Mutations in a minibinder against a DUF7426 domain-containing protein

An arginine ringed by the binder's acidic side chains marks the site on this target, a DUF7426 domain-containing protein. The surrounding surface is mostly helical and rich in hydrophobic residues. All structures and binding outcomes here come from computation, and none is measured.

Target sequence: MATRYDDLDEHYDPDLYLPIDGVVYQIPAPPIAEVDRIRPFLWGDKSEEFDPQLEQAEVEKILGPAYMEMTTNSVPAPYVNHAGRTALIHFCSGPQGPELGRAHWAFAHLSERIDAPKLLAFMRAERDKKRNADAAREAVKADV

Starting binder, 64 residues: EDLLDIDFESIKTEKDIFKYVLPFAKYAKKNGLNKVVISFMYEDLSDFSGISEKDLEEIVEEVL

Predicted starting complex, target first:
Amino acid sequence: MATRYDDLDEHYDPDLYLPIDGVVYQIPAPPIAEVDRIRPFLWGDKSEEFDPQLEQAEVEKILGPAYMEMTTNSVPAPYVNHAGRTALIHFCSGPQGPELGRAHWAFAHLSERIDAPKLLAFMRAERDKKRNADAAREAVKADV
Amino acid sequence: EDLLDIDFESIKTEKDIFKYVLPFAKYAKKNGLNKVVISFMYEDLSDFSGISEKDLEEIVEEVL
């Protein structure tokens, strides 16, 4: 007795939808062969080969037709790159990919510019706290 | 400090941003994430803030 199931397209949409400035861009899910090709660059032993030129090419490729749509709409380069990096994580990072991609996209909640001096000052203060804690720890170890 | 438990909608200030950068970096290091995936976070932060990726990475790595 043969068993036949419904077409998955009737019940499931594998694509990623990324809203930028009120336009929702549809990022087609890549075929498994493409995921398998990319995964070693992100999560495997080919990471040292993933230079800025290759990243740009993979961003353009994973976005597919959405890349041209973003270009036509004059989407700023940082937002295009953010979308592409999100898509690479989402599709090519295994079972946690969708959740990691969602986390990566969440920086869009920072739509206002980050106050770079305040962020850098806070980061330097945390580094100073770490250095002071390490110095205190070393002083204790030196005392017998 | 599971990355999946982070409430990204609660991020309001520069202090909040840094508080989530550290857990993300720790999660990536603990789970064997390669430099490429970690670098995506620094690239986005650099793009949004204007702070160089090098400065961001150096400070985070020292605090870890």
């Amino acid at each position: 007795m043969a068993t036949r199931y419904d077409d998955l397209d009737e019940h499931y949409d594998p694509d990623l939808y990324l809203p930028i400035d009120g336009v929702v861009y549809q990022i087609p899910a890549p075929p498994i062969a493409e995921v398998d090709r990319i995964r070693p660059f992100l999560w495997g032993d080919k990471s040292e080969e993933f230079d800025p030129q290759l990243e740009q090419a993979e961003v353009e490729k994973i976005l597919g037709p959405a890349y041209m749509e973003m270009t036509t709409n004059s989407v700023p380069a940082p937002y295009v790159n953010h979308a592409g990096r999100t898509a690479l994580i989402h599709f090519c990072s295994g079972p946690q990919g969708p959740e990691l991609g969602r986390a990566h996209w969440a920086f869009a909640h920072l739509s206002e510019r980050i106050d770079a001096p305040k962020l850098l000052a806070f980061m330097r203060a945390e580094r100073d706290k770490k250095r002071n804690a390490d110095a205190a720890r070393e002083a204790v170890k030196a005392d017998v | 400090e599971d990355l999946l438990d982070i409430d990204f909608e609660s991020i309001k200030t520069e202090k909040d941003i840094f508080k989530y950068v550290l857990p993300f970096a720790k999660y990536a290091k603990k789970n064997g994430l390669n430099k490429v995936v970690i670098s995506f976070m620094y690239e986005d932060l650099s793009d949004f803030s204007g702070i160089s990726e090098k400065d961001l990475e150096e400070i985070v790595e020292e605090v870890l």

The arginine, target R85, forms salt bridges with E43, D44 and D47 on binder helix 2. Helices 1 and 3 lie against the target's C-terminal region. Each step mutates the reference, meaning the best design so far, and is compared with it.

Step 1. Compared with the reference, the binder carrying I17F shows essentially no change in predicted affinity. In helix 1, the isoleucine touches target I114, while the larger ring also reaches F107, L110 and L119. The wider contact brings no evident benefit, and the starting design remains the reference.

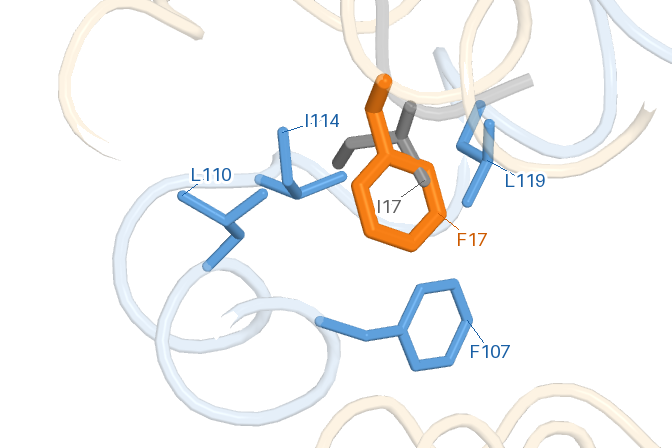
I17F beside target F107, L110, I114 and L119, with the old side chain gray, the new one orange and target residues blue. These views use one predicted model apiece and draw its polar contacts as dashes; the discussion ignores those that don't recur across predictions.

Step 2. According to the prediction, I17F+F24Y makes the binder far better at holding the target. F17 rests against target I114 and L119. Also in helix 1, F24 has no stable contact, whereas Y24 lies against target L100, A103, H104 and F107. Because I17F alone is neutral, the gain probably comes from the tyrosine, whose ring suits this largely nonpolar patch and whose hydroxyl can pair with polar groups. Both mutations enter the reference.

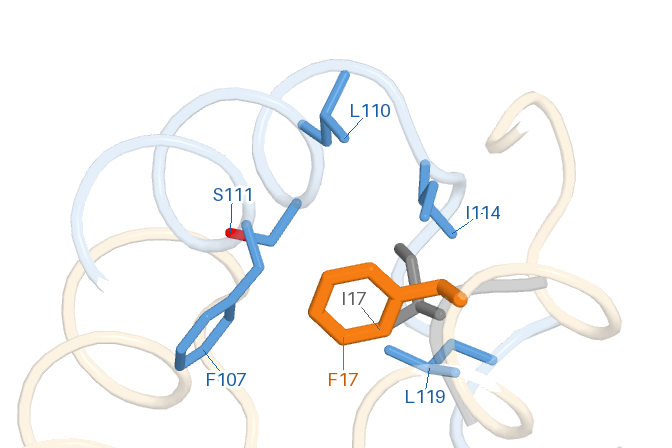
I17F with target F107, L110, S111, I114 and L119.

Step 3. The M41I+L45T form is predicted to grip the target far less tightly. M41 and L45, in helix 2, both contact target F107, and the variant has no reliable bound arrangement. Side chains branched near the backbone may fit this helix and the aromatic ring poorly, but the two effects cannot be separated. The reference stands.

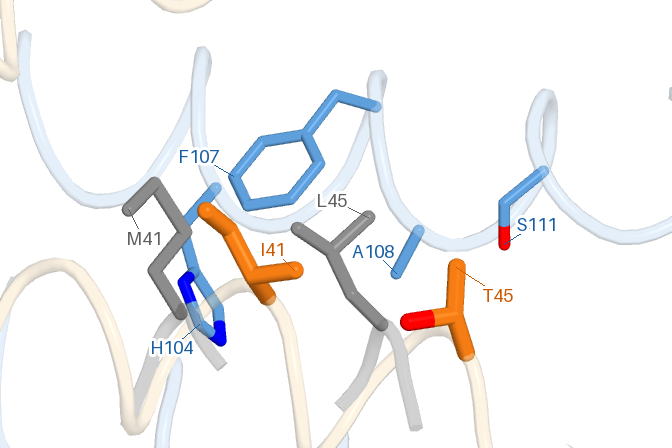
M41I+L45T laid onto the earlier design's pose, with target H104, F107, A108 and S111.

Step 4. With L3R+F8Y, computed affinity stays about level with the reference. In the N-terminal loop, L3 contacts target E99, L100 and A103, while R3 only grazes E99. Y8 keeps the phenylalanine's contacts with A103 and A106 and adds R102. The loop may be tolerant, or the changes may offset each other. Neither is kept.

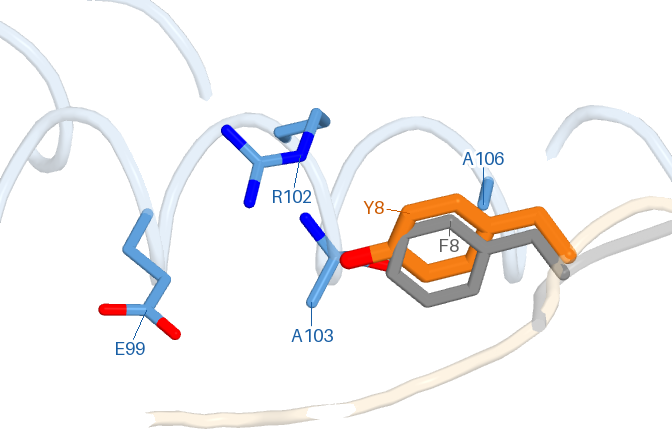
F8Y with target E99, R102, A103 and A106.

Step 5. E14Q is predicted to weaken the binder's hold. E14, in helix 1, lies against target I114, K118, L119 and F122, and glutamine retains only K118 and L119. The reduced packing, or the loss of a negative charge near K118, may be responsible. E14 stays.

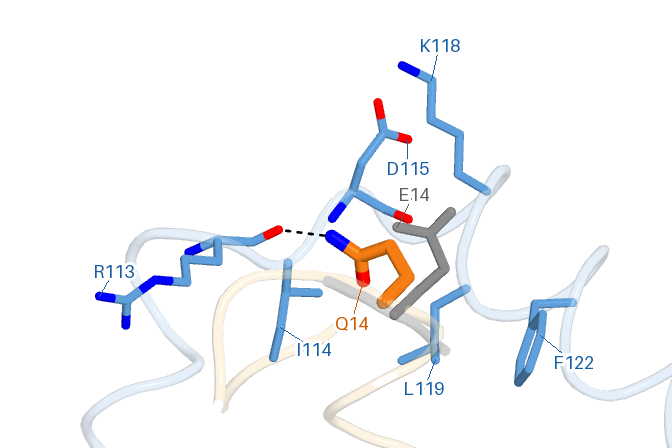
E14Q with target R113, I114, D115, K118, L119 and F122.

Step 6. The F17L+D44E form grips far less tightly in the model and is discarded. In the reference, F17 contacts target I114 and L119, while D44 hydrogen-bonds to H82 and H104 and forms a salt bridge with R85. The variant cannot be placed with confidence. Glutamate may be too long for that polar network, although F17L could also contribute.

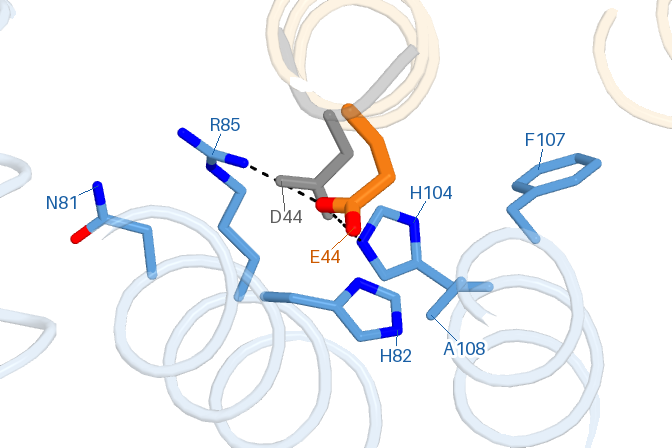
D44E with target N81, H82, R85, H104, F107 and A108.

Step 7. Relative to the reference, the binder carrying M41Y shows a large loss of predicted affinity. The methionine rests on target F107, and with tyrosine no dependable complex emerges. The space probably suits a flexible chain better than a rigid, polar-tipped ring. M41 stays.

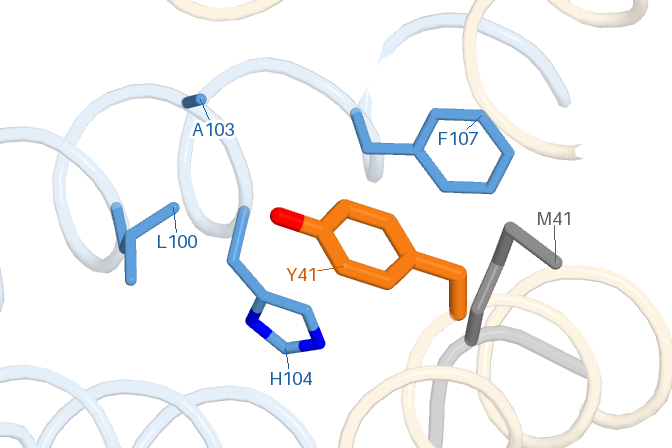
M41Y with target L100, A103, H104 and F107.

Step 8. According to the prediction, Y20F makes the binder worse at holding the target. Either ring at this helix 1 position contacts target F107. The hydroxyl therefore appears useful, although these contacts do not show why. Y20 is retained.

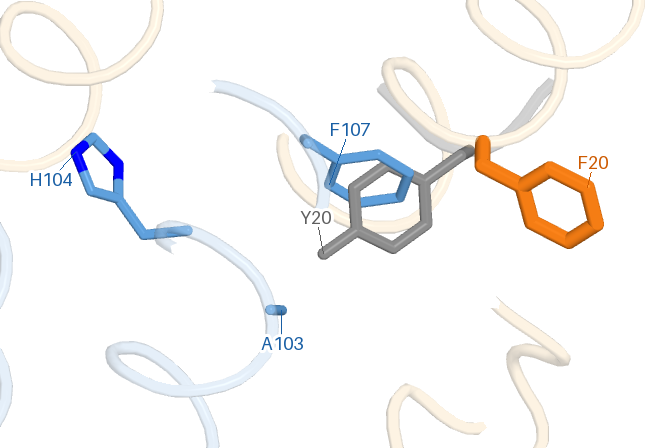
Y20F with target A103, H104 and F107.

Step 9. The F17Y form is expected to grip less tightly. Tyrosine keeps the contacts with target I114 and L119, adds L110 and S111, and hydrogen-bonds to the F107 backbone. Burying a hydroxyl among hydrophobic residues may cost more than that bond returns. F17 stays.

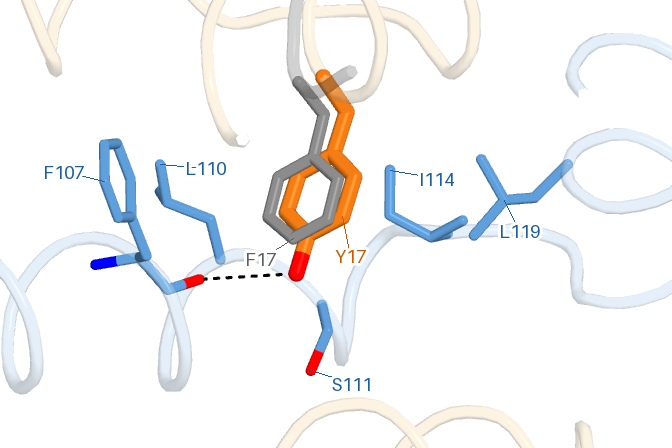
F17Y with target F107, L110, S111, I114 and L119.

Step 10. Y24T+V37Y brings a large drop in computed affinity and is not kept. T24 loses the tyrosine's contacts with target L100, A103, H104 and F107. In helix 2, V37 touches L42 and I89, whereas Y37 meets W43, I89 and L100 and hydrogen-bonds to the L100 backbone. Losing Y24 is a plausible cause given step 2, but crowding by Y37 cannot be excluded.

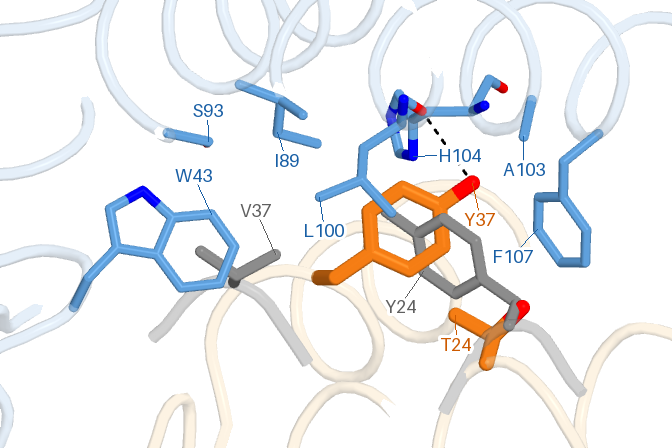
Y24T+V37Y with target W43, I89, S93, L100, A103, H104 and F107.

Step 11. The model has L3V+N34Q holding the target less well. V3 gives up the leucine's contacts with target E99, L100 and A103. In the loop before helix 2, N34 hydrogen-bonds to the backbone of target F41 and G44, while the longer glutamine bonds to that of W43 instead. Either change could cause the loss, and the reference is unchanged.

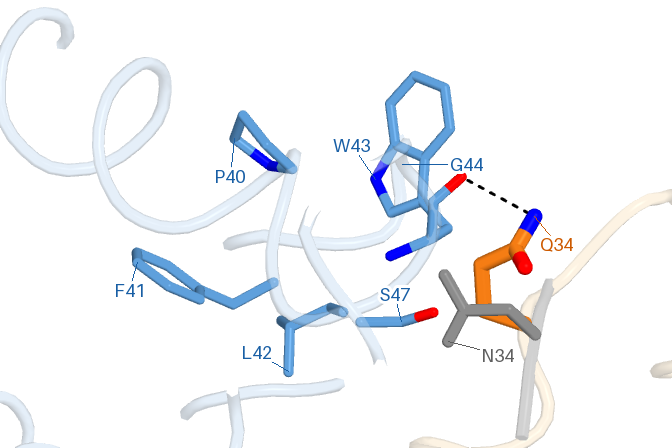
N34Q with target P40, F41, L42, W43, G44 and S47.

Step 12. The L33A form is predicted to grip more tightly. In the same loop, leucine touches target W43, S93 and L100, and alanine only W43. However, the neighboring N34 gains hydrogen bonds to the target L42 backbone, and V36 reaches F41. The smaller side chain may let the loop settle closer. This variant becomes the reference.

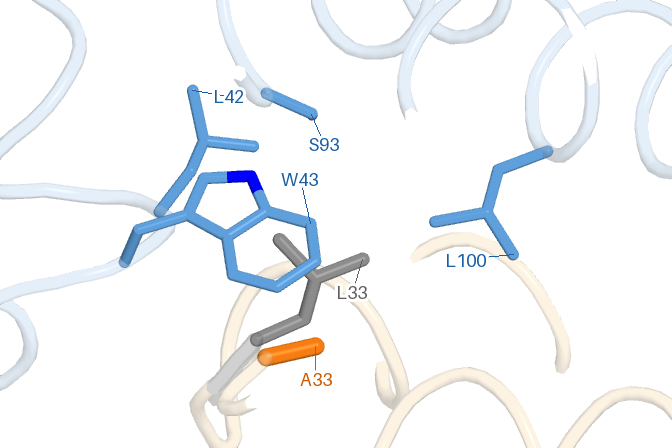
L33A with target L42, W43, S93 and L100.

Step 13. Against the new reference, the binder carrying D55E shows a loss of predicted affinity. D55, in helix 3, only brushes target L120 and R124, while glutamate rests on L120 and forms a salt bridge with R124. These contacts look favorable and leave the result unexplained. D55 stays.

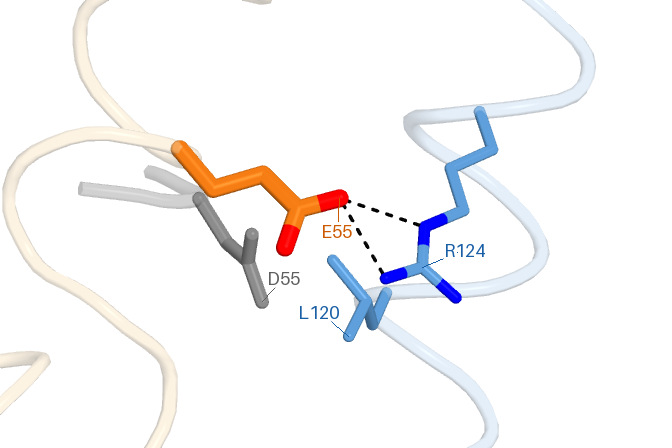
D55E with target L120 and R124.

Step 14. According to the prediction, E14S+A28G loosens the binder's hold. S14 loses the glutamate's contacts with target I114 and K118, although it touches F122 and hydrogen-bonds to the L119 backbone. G28 loses the alanine's slight contact with W43 and L100. Binder Y20 also loses its hydrogen bond to the A103 backbone. Both the missing charge and glycine's tendency to destabilize a helix could contribute. Neither mutation is kept.

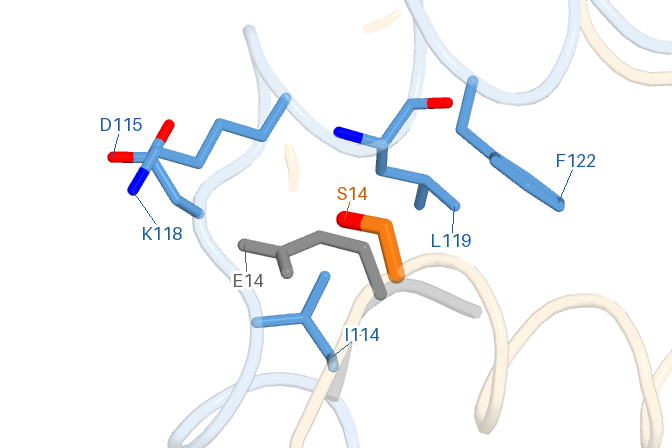
E14S with target I114, D115, K118, L119 and F122.

Step 15. The V37L form grips more tightly in the model. Valine here contacts only target L42, whereas leucine spans L42 and W43. The longer aliphatic chain probably fills this hydrophobic corner better, and leucine also favors a helix. V37L joins the reference.

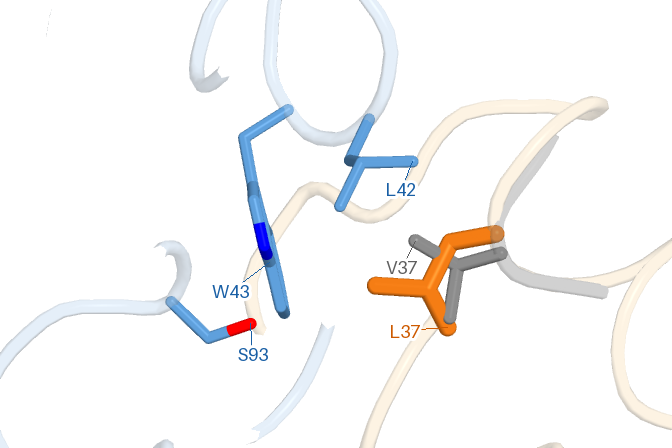
V37L with target L42, W43 and S93.

Step 16. S49T leaves predicted affinity about the same. At the end of helix 2, serine skims target S111 and A116, and threonine skims A116 and L119. The added methyl appears to matter little at so marginal a contact, and S49 remains.

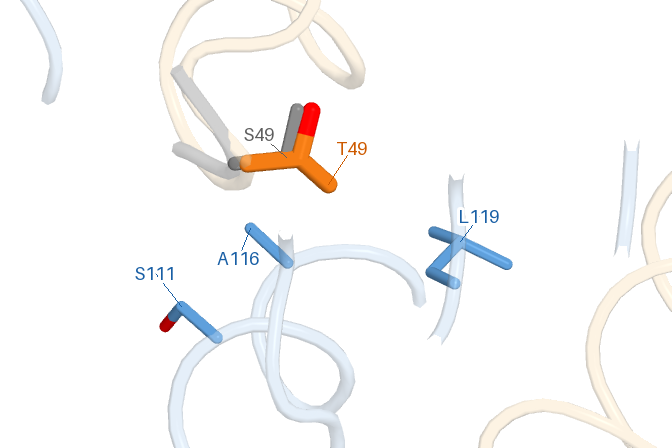
S49T with target S111, A116 and L119.

Step 17. V36E is predicted to make the binder worse at holding the target. V36, in helix 2, sits against target L42, S47 and F50, and glutamate keeps only F50. A carboxylate probably suits this mostly nonpolar spot poorly, and a new salt bridge from binder K35 to target E49 does not compensate. V36 stays.

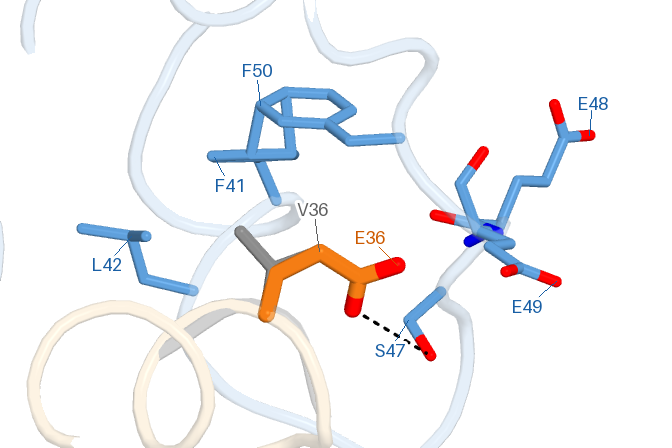
V36E with target F41, L42, S47, E48, E49 and F50.

Step 18. The F18E form is expected to grip less tightly. F18, in helix 1, lies on target F122, M123 and E126. Glutamate loses M123 and brings a like charge close to E126, so poorer packing and repulsion are both likely costs. F18 is retained.

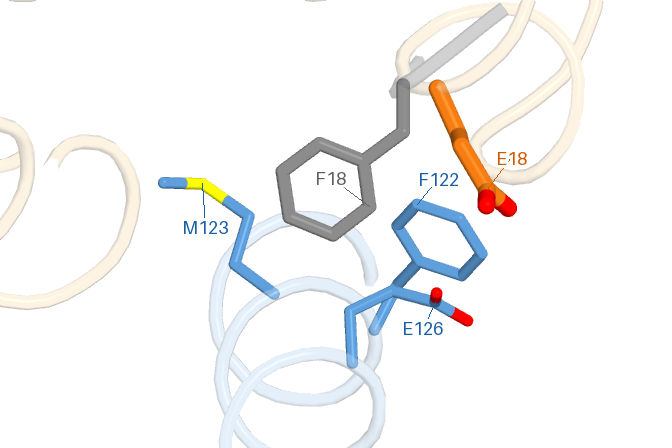
F18E with target F122, M123 and E126.

Step 19. Compared with the reference, the binder carrying F48Y shows lower computed affinity. F48, in helix 2, contacts target P78, Y79, H82 and A108, and its backbone hydrogen-bonds to S111. Tyrosine touches S111 but loses that bond and the P78 contact, suggesting that the hydroxyl displaces the ring. F48 stays.

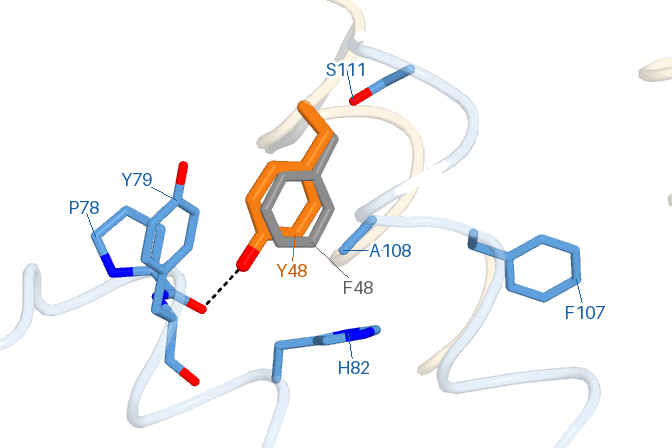
F48Y with target P78, Y79, H82, F107, A108 and S111.

The best design overall is that of step 15, carrying I17F+F24Y+L33A+V37L. It is predicted to bind far better than the start, with a confidently modelled interface.

Final binder: EDLLDIDFESIKTEKDFFKYVLPYAKYAKKNGANKVLISFMYEDLSDFSGISEKDLEEIVEEVL

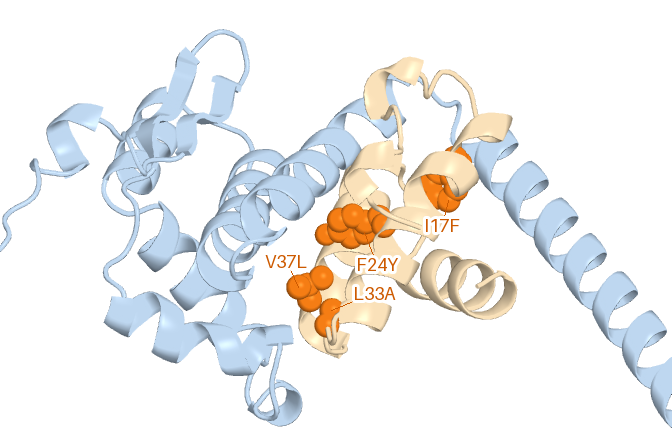
The final complex, with the target pale blue, the binder pale orange and side chains that differ from the start as orange spheres.

The predictions favor a binder that covers the target surface around F107 with tyrosines at 20 and 24 and a flexible methionine at 41. In the final model, the tyrosines hydrogen-bond to the target A103 backbone and H104, respectively. Near target L42 and W43, the predictions favor a small residue at binder position 33 and aliphatic ones at 36 and 37, with leucine preferred at 37. Glutamate suits 14, and phenylalanine suits 17, 18 and 48. The final design also keeps N34 bonded to the target backbone, F40 and L45 in hydrophobic contacts, and D44 engaging target H82, R85 and H104, although none of these is tested alone. Changes to avoid are tyrosine at 17, 41 or 48 and acidic side chains at 18 or 36. Additional contacts, even a salt bridge such as that of D55E, do not by themselves raise predicted affinity.